# Shaping a minibinder against a Streptomyces toxin-domain protein

The target is a polymorphic toxin type 30 domain-containing protein from Streptomyces, possibly just one domain of it: MTNPHAWADPLGLAPCPSRVEGGGWDVRGRNPLDIVPGDAEMRTLKPDPNGGAQKGVEYKWQDSETGNTVRLRVHDKDGTAPPGSNAANGGIYRLSIGGRYQDEAGNLYHRQVHNPNSPNYNDNAAHATHIPWPTQFPLPY

The starting binder has 63 residues: PPSVIWWFREALSGWDDDEYYFDDNGELTAETLRRALARARARGDDEEDILLLQDMYDYLAAA

Predicted complex (target, then binder):
Amino acid sequence: MTNPHAWADPLGLAPCPSRVEGGGWDVRGRNPLDIVPGDAEMRTLKPDPNGGAQKGVEYKWQDSETGNTVRLRVHDKDGTAPPGSNAANGGIYRLSIGGRYQDEAGNLYHRQVHNPNSPNYNDNAAHATHIPWPTQFPLPY
Amino acid sequence: PPSVIWWFREALSGWDDDEYYFDDNGELTAETLRRALARARARGDDEEDILLLQDMYDYLAAA
């Protein structure tokens, strides 16, 4: 990210998280909101009428390096999530660039990693791309 | 529901168009996704949203 606000955070000034090879952000130990530019679009996610997540926000912007759409969506515990999943255990976020989701370290995965009928099926990646919200940072919702 | 179906539902969570994705029984189907995809294309929605809907349709239609 070429964010000119590399020093902004709610508790003090810190460098912007690093981009890794492949284009994701390494957000380990960081507030994921640190990558969100000040002009990102934001919307509140409406409660899932089928008993899933009830609170959340989504930020959307264009990646200045590639022109791809970036989305950071954060939501609370999802009571309909598969048992043992991160979303079943607490709030999570998903971070995507051009329709591909990343894990916490910034590795980007194929958009079909969740699909057992795809040659790109990768259950570990499907799991790792639903990242637990780091509890040391305030929820944006 | 299978993991794949939950993945689709979680990805659609908070979208404004719930009525277009689910049938009268609250299920994602090839037909509801076909309609949703056509609507998204006509509106010029973001490419990654169209790809997501296309992936969902392709999965459901193959079943």

Every structure and binding outcome described here is computed, not measured.

At the site, the binder's first helix lays Trp6 against the target's Asp78, Ala81, Pro82, Ala87 and His130, and Trp7 against its Arg94, Tyr101, His114, Ala126 and His130. Binder Glu10 hydrogen-bonds to target His75 and His130 and pairs with Arg94. The following binder loop runs past the target's basic Arg43, Lys46 and Arg73, while the third helix reaches from target Arg71 to Arg111 and Asn115.

Each design is made from the best so far, called the current lead, and compared with it. Swaps carry forward only when a design becomes the lead.

## The helices and the loop's edge

Q: Does the Y59A variant bind the target more tightly than the starting design?

A: No; predicted binding is weaker. Tyr59, on the binder's third helix, rests against target Asn115, whereas alanine only grazes Asn115 and Asn117. A methyl group probably covers too little of this surface to replace the ring.

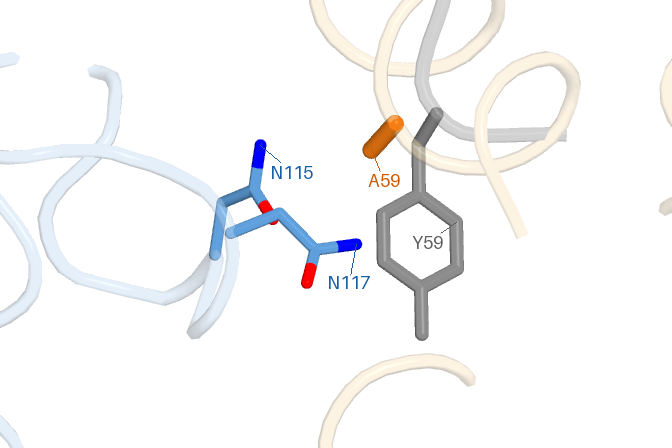
Y59A is shown with the old side chain in gray, the new one in orange, and target Asn115 and Asn117 in blue. The close-ups each come from a single predicted structure, whose polar contacts are dashed; the text follows the consensus of the predictions, so the two can differ.

Q: Is the S3I variant a weaker or stronger partner for the target?

A: Apparently neither, in the model. Near the start of the first helix, isoleucine settles against target Pro82, which serine only brushes. Elsewhere, binder Trp7 trades target Arg94 and Tyr101 for His127, and binder Tyr59 loses its packing on target Asn115. An added hydrophobic contact need not bring a net gain.

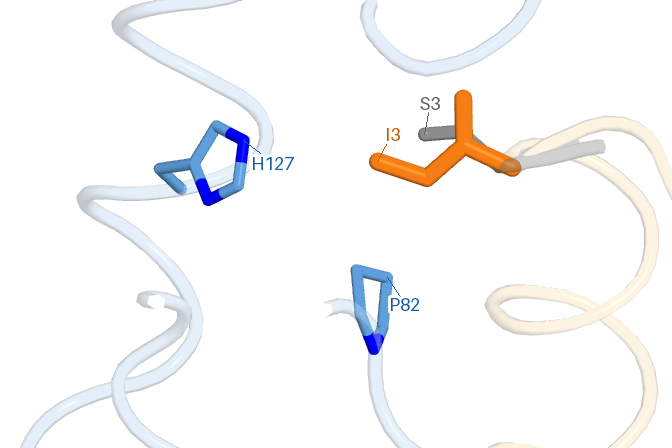
S3I is shown with target Pro82 and His127.

Q: Is W6A, W7Q, D46A and Y59H a gain-of-affinity combination?

A: No, it sharply reduces predicted affinity, and the binder cannot be placed reliably. The design removes both interface tryptophans of the first helix, the Tyr59 ring, and the loop aspartate that pairs with target Lys60 and Arg71. Losing so much aromatic surface is a plausible cause, but no swap can be singled out.

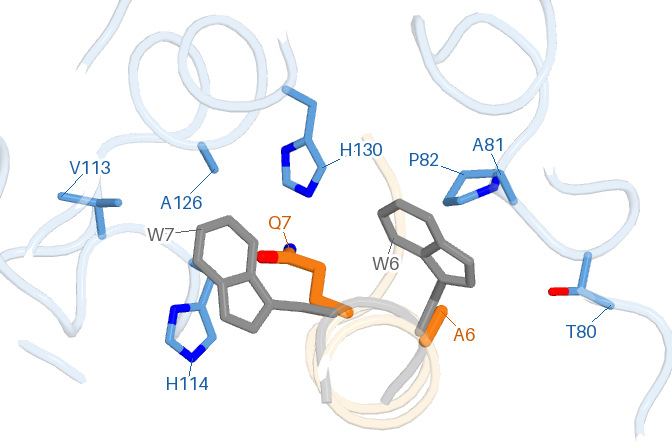
W7Q and W6A, laid onto the earlier design's pose, appear with target Thr80, Ala81, Pro82, Val113, His114, Ala126 and His130.

Q: Is it true that Y59N would leave binding unaffected?

A: No, binding is predicted to drop. Asparagine replaces the tyrosine's packing on target Asn115 with a hydrogen bond to the same residue. An exposed hydrogen bond competes with water and often gains little. Together with Y59A, this suggests that the ring's bulk is useful, although S3I loses that particular packing at no net cost.

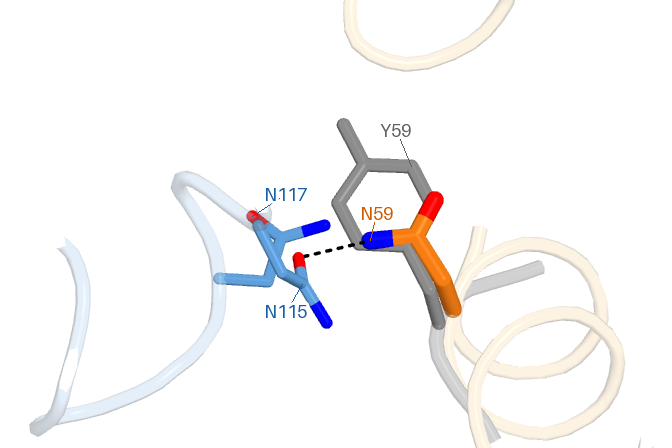
Y59N is shown with target Asn115 and Asn117.

Q: Does the D18E variant bind more tightly than the current lead?

A: No, modelled binding is essentially unchanged. In the binder's loop, Asp18 forms a salt bridge with target Lys46; the longer glutamate gives this up and only skims target Pro49. That bridge therefore seems to contribute little.

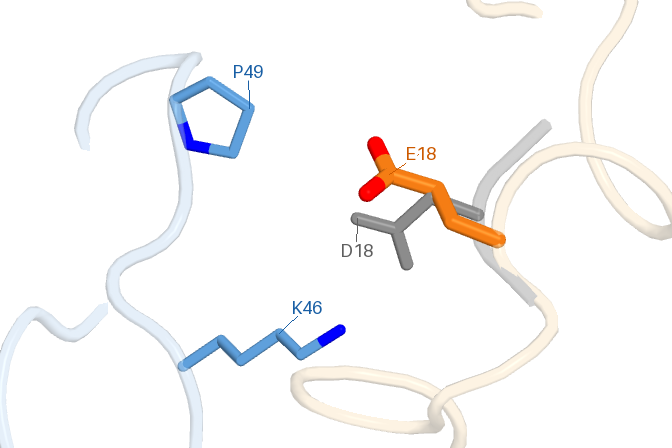
D18E is shown with target Lys46 and Pro49.

Q: Is the F8E variant a weaker or stronger partner?

A: Weaker, the prediction suggests. Phe8 of the binder's first helix lies against target His114. Glutamate keeps that contact and adds a hydrogen bond, but a flat, nonpolar ring probably suits the histidine better than a charge that must shed water. Binder Trp7 also shifts, though the same shift accompanies the neutral S3I.

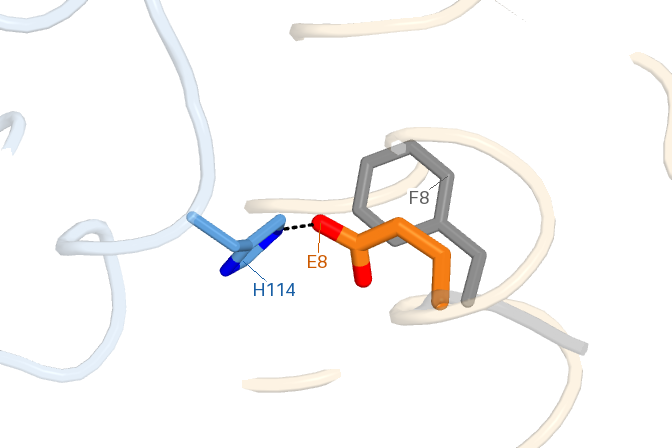
F8E is shown with target His114.

Q: Do W7Y, E48T, L51Y and Y59L together bring a gain in affinity?

A: No, they reduce computed affinity. The smaller ring at binder position 7 keeps target His114, Ala126 and His130, but loses Arg94, Tyr101 and the hydrogen bond to His114. On the third helix, Thr48 still meets target Gly98 and Gly99, yet lacks glutamate's bonds to Thr69 and Arg71. Binder Tyr51 hardly reaches target Arg111, like the leucine before it, and binder Leu59 lies on target Asn117 instead of Asn115. The costs cannot be separated.

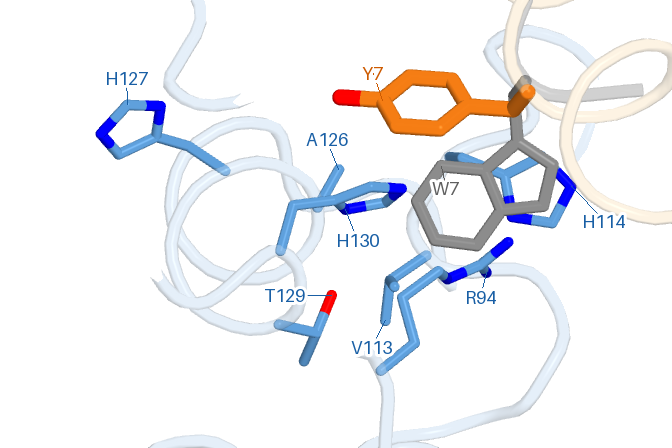
W7Y is shown with target Arg94, Val113, His114, Ala126, His127, Thr129 and His130.

## The loop after the first helix

Q: Is it true that W15Y would leave binding unaffected?

A: No, binding is predicted to rise, and this design becomes the current lead. Binder Trp15 makes only glancing contact with target Arg43, Lys46 and Arg73. Tyrosine nestles against the target's Arg43, Leu45 and Glu58 and hydrogen-bonds to Glu58 and Arg73. Its slimmer ring, tipped with a hydroxyl that can both donate and accept, seems to suit this partly charged, partly hydrophobic patch.

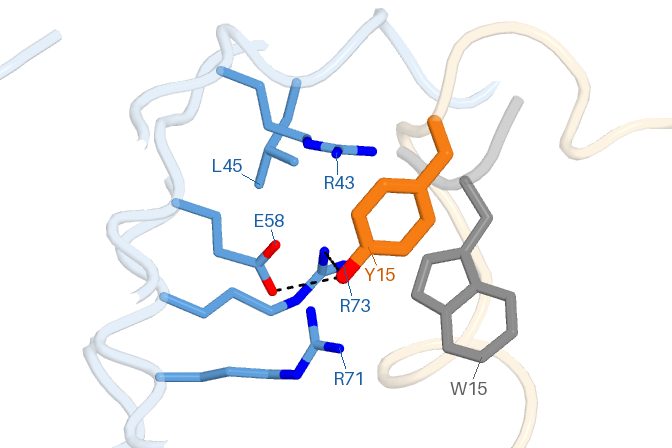
W15Y is shown with target Arg43, Leu45, Glu58, Arg71 and Arg73.

Q: Does the D18Y variant bind more tightly than the current lead?

A: No; computed binding is weaker. Tyrosine exchanges the salt bridge to target Lys46 for packing on Asp48 and Pro49 and a hydrogen bond to Asp48. Meanwhile, binder Gly14 loses its backbone bond to target Lys46, and binder Tyr15 its hydrogen bond to target Glu58. Although other backbone bonds form, disturbing this loop may cost more than the ring earns.

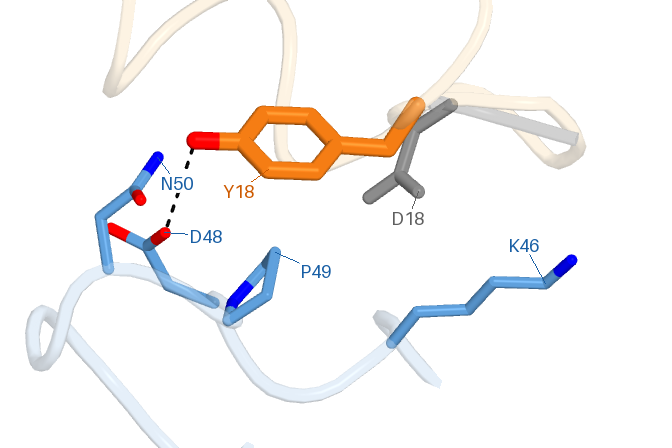
D18Y is shown with target Lys46, Asp48, Pro49 and Asn50.

Q: Is the design with P1N, S3G, Y15L and D16S a weaker or stronger partner?

A: Much weaker, by prediction. Binder positions 1, 3 and 16 have little or no target contact before or after. The clearest change is at 15, where leucine loses tyrosine's packing and hydrogen bonds and only brushes target Arg43 and Arg71. That is a likely contributor, though glycine might also loosen the first helix.

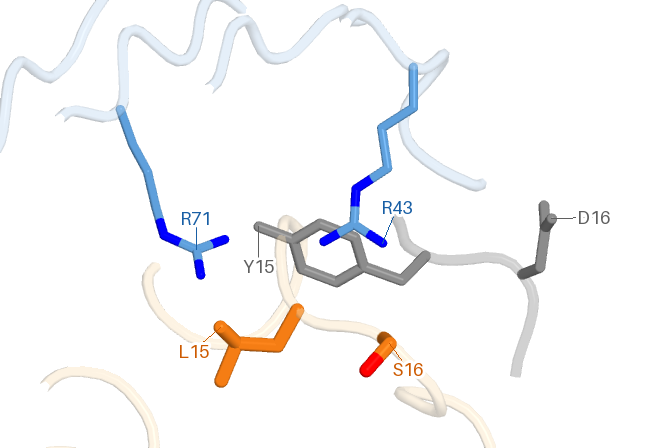
Y15L and D16S appear with target Arg43 and Arg71, with the old binder laid onto the new pose.

## The first helix and its neighbors

Q: Is R9Y a gain-of-affinity swap?

A: No, it lowers predicted affinity. Binder Arg9 lightly touches target Asp48, Asn50 and Thr80, while tyrosine finds no lasting partner. Binder Trp6 also loses contact with target Thr80. Arginine may help through attraction to the acidic Asp48, which does not require close packing.

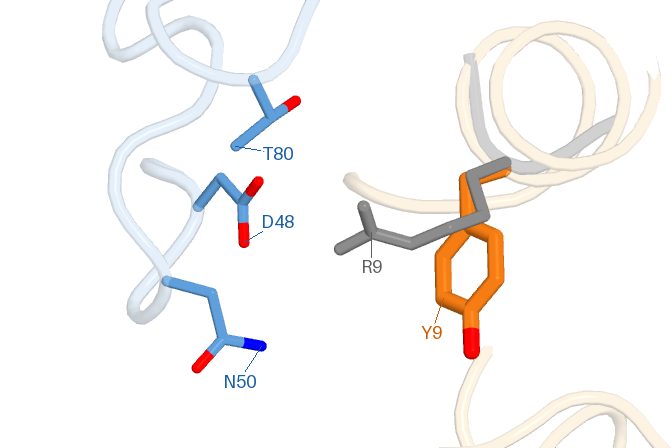
R9Y is shown with target Asp48, Asn50 and Thr80.

Q: Is it true that W7R would leave binding unaffected?

A: No, binding is expected to fall. In the current lead, Trp7 sits against target Arg94, His114 and His130. Arginine keeps the histidines, exchanges Arg94 for Ala126, and forms a salt bridge with target Asp123. The new charge pair apparently cannot make up for a broad, rigid ring between the histidines.

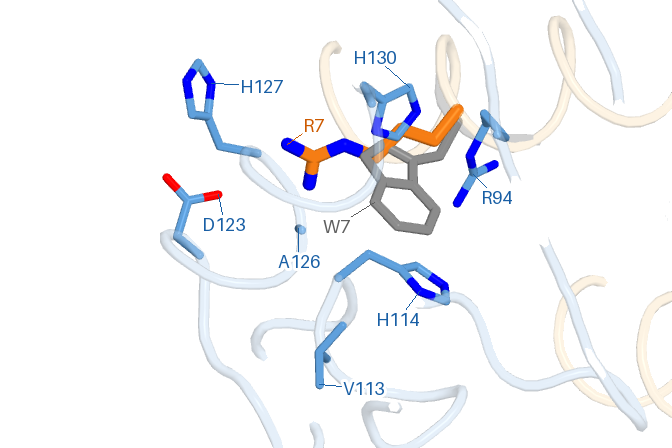
W7R is shown with target Arg94, Val113, His114, Asp123, Ala126, His127 and His130.

Q: Does the design with S3P, W7K, E10T and D45A bind more tightly than the current lead?

A: No; predicted binding is far weaker. Threonine at binder position 10 loses glutamate's hydrogen bonds to target His75 and His130, and the salt bridge to Arg94 becomes a hydrogen bond. Binder Lys7 still touches target His114 and His130, but without a ring. Binder Pro3 meets target Pro82, and position 45 stays out of contact. Changing 7 and 10 together plausibly accounts for much of the loss.

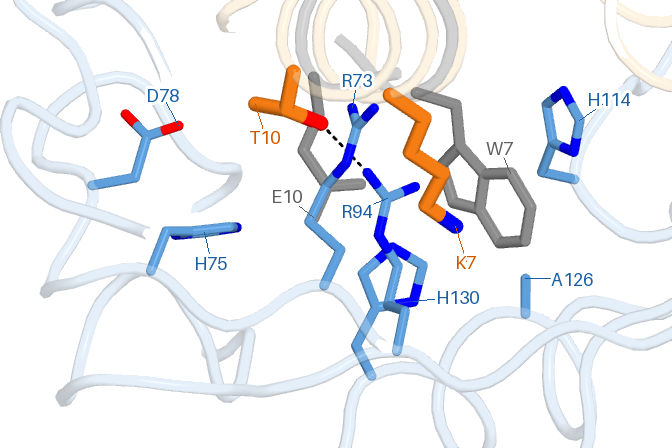
W7K and E10T are shown with target Arg73, His75, Asp78, Arg94, His114, Ala126 and His130.

Q: Is the design with E10D, S13F, Y15L and D55E a weaker or stronger partner?

A: Far weaker, it appears from the model. Binder Asp10 keeps the bonds to target His75, His130 and Arg94, but loses a backbone bond to Arg73 and sits near the like-charged Asp78. Binder Phe13 trades its own backbone bond to target Arg73 for broad packing from Leu45 to Asp48 and on Ala53 and His75. Binder Glu55 keeps the bridge to target Arg111 but not the hydrogen bond to Gln112, and Leu15 again forfeits tyrosine's contacts. Both Y15L designs fare very poorly, though neither isolates that swap.

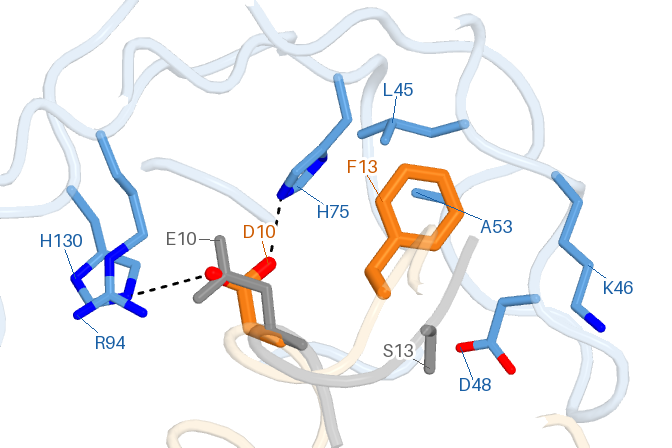
E10D and S13F are shown with target Leu45, Lys46, Asp48, Ala53, His75, Arg94 and His130.

Q: Is S13P, Y21I, T32S and L52A a gain-of-affinity combination?

A: Yes, predicted affinity improves, and all four swaps join W15Y in the current lead. Only binder position 13 touches the target, where proline leans on Arg71 in place of serine's backbone bond to Arg73. Binder Trp7 gains target Pro82 and His127, and binder Phe8 gains Asn115, while target Arg94 loses its packing with Trp7 and its salt bridge with binder Glu10. Proline may stiffen the loop, or the other swaps may adjust the fold; the credit belongs to the set.

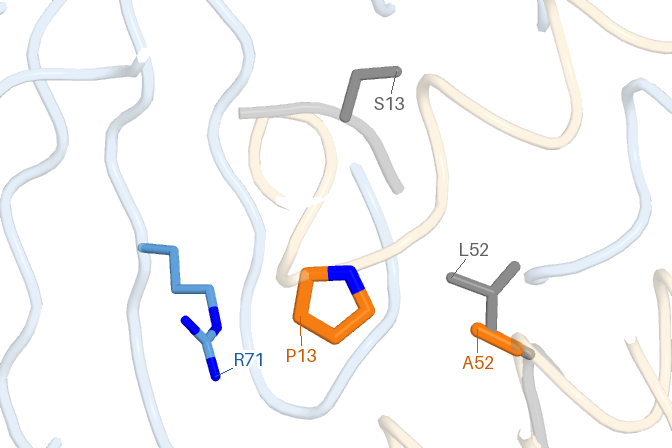
S13P and L52A appear with target Arg71, with the old binder laid onto the new pose.

Q: Is it true that F8E, E10K, A11N and D46F would together leave binding unaffected?

A: No, predicted binding drops steeply, and no dependable bound arrangement emerges. In the current lead, Phe8 covers target His114 and Asn115, and Glu10 bonds to target His75 and His130. The backbone of binder Ala11 bonds to target Tyr101, while binder Asp46 only grazes Thr69. F8E is unfavorable alone in the starting design, and lysine at 10 would probably be repelled by target Arg73 and Arg94, but each swap's share is unknown.

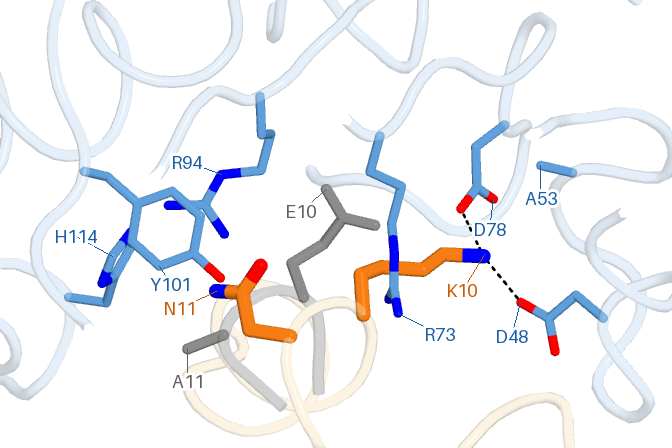
E10K and A11N are shown with target Asp48, Ala53, Arg73, Asp78, Arg94, Tyr101 and His114.

## The loop facing target Arg43 to Pro49

Q: Made in the current lead, does D18Y give tighter binding?

A: Yes, it is predicted to bind more tightly, and the swap is kept. Here binder Asp18 scarcely reaches target Lys46, so there is no salt bridge to surrender. Tyrosine lies against target Asp48 and Pro49, and binder Tyr15 gains packing on target Arg73, although binder Pro13 leaves Arg71. The same swap is unfavorable in the earlier lead, which suggests that its value depends on how the surrounding loop sits.

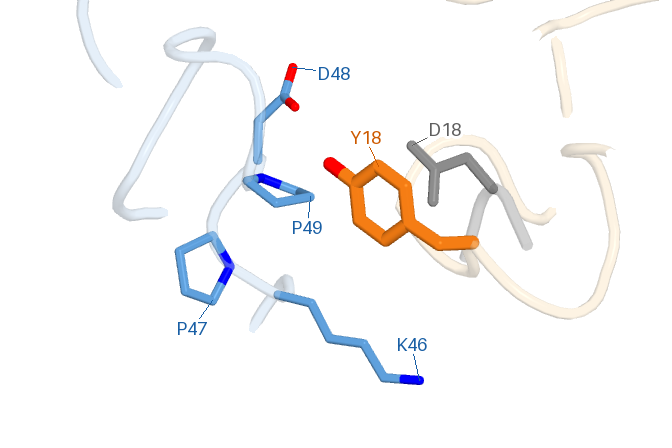
D18Y is shown with target Lys46, Pro47, Asp48 and Pro49.

Q: Is the D16E variant a weaker or stronger partner?

A: Weaker, according to the prediction. Binder Asp16 now pairs with target Arg43, fits against Leu45 and Lys46, and hydrogen-bonds to the Lys46 backbone. Glutamate keeps only the salt bridge, and binder Tyr18 slips off target Pro49. New salt bridges elsewhere do not compensate, so aspartate's short reach seems to matter beyond its charge.

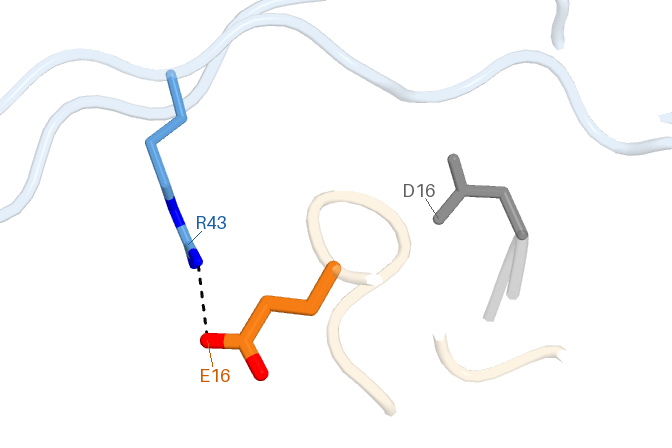
D16E appears with target Arg43, with the old binder laid onto the new pose.

Q: Is Y18Q a gain-of-affinity swap?

A: No, it reduces modelled affinity. Glutamine makes no persistent contact where tyrosine covers target Asp48 and Pro49, and binder Arg9 loses its salt bridge to that aspartate. Aromatic rings often stack well on proline, which a flexible amide probably cannot match here.

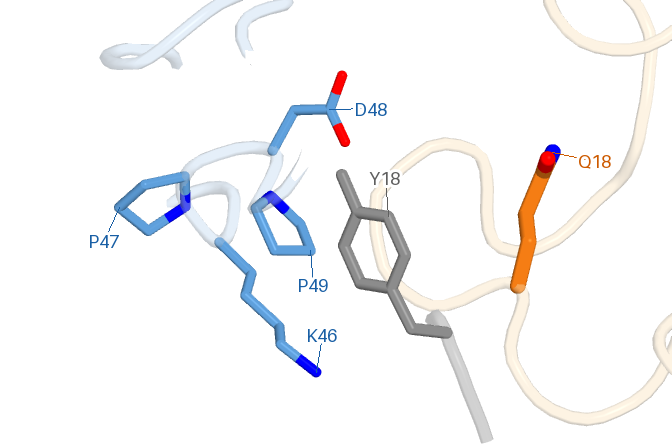
Y18Q is shown with target Lys46, Pro47, Asp48 and Pro49.

## The whole interface

The best design carries S13P, W15Y, D18Y, Y21I, T32S and L52A: PPSVIWWFREALPGYDDYEYIFDDNGELTAESLRRALARARARGDDEEDILALQDMYDYLAAA

It is predicted to bind far better than the starting design, and its interface is modelled with confidence.

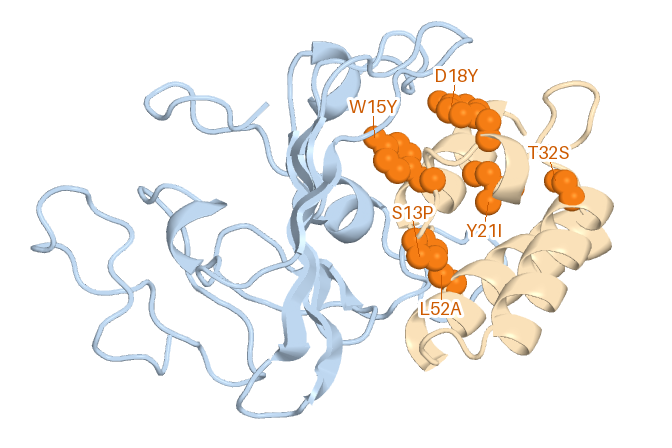
The final complex shows the target in pale blue, the binder in pale orange, and side chains that differ from the start as orange spheres.

On the binder's first helix, the predictions favor aromatic rings: Trp6 against target Asp78, Ala81 and Pro82, Trp7 among target His114, His127 and His130, and Phe8 on target His114. Single swaps support the rings at 7 and 8, as well as Arg9, which faces target Asp48. The cases for Trp6, and for Glu10 beside target His75, rest on contacts and combined swaps.

In the binder's loop, they favor Tyr15 against target Leu45 and Arg73, and a short acid at 16 by target Arg43 and Lys46. Tyrosine at 18, over target Asp48 and Pro49, helps only after the set of swaps containing S13P. The third helix retains Asp49 and Asp55 opposite target Arg71 and Arg111, and prefers tyrosine to alanine or asparagine at 59.

The predictions argue against trading the first helix's rings for charged side chains, even when a new bond appears, and against lengthening binder Asp16. Less directly, they also disfavor leucine at 15 and shortening Glu10 or reversing its charge.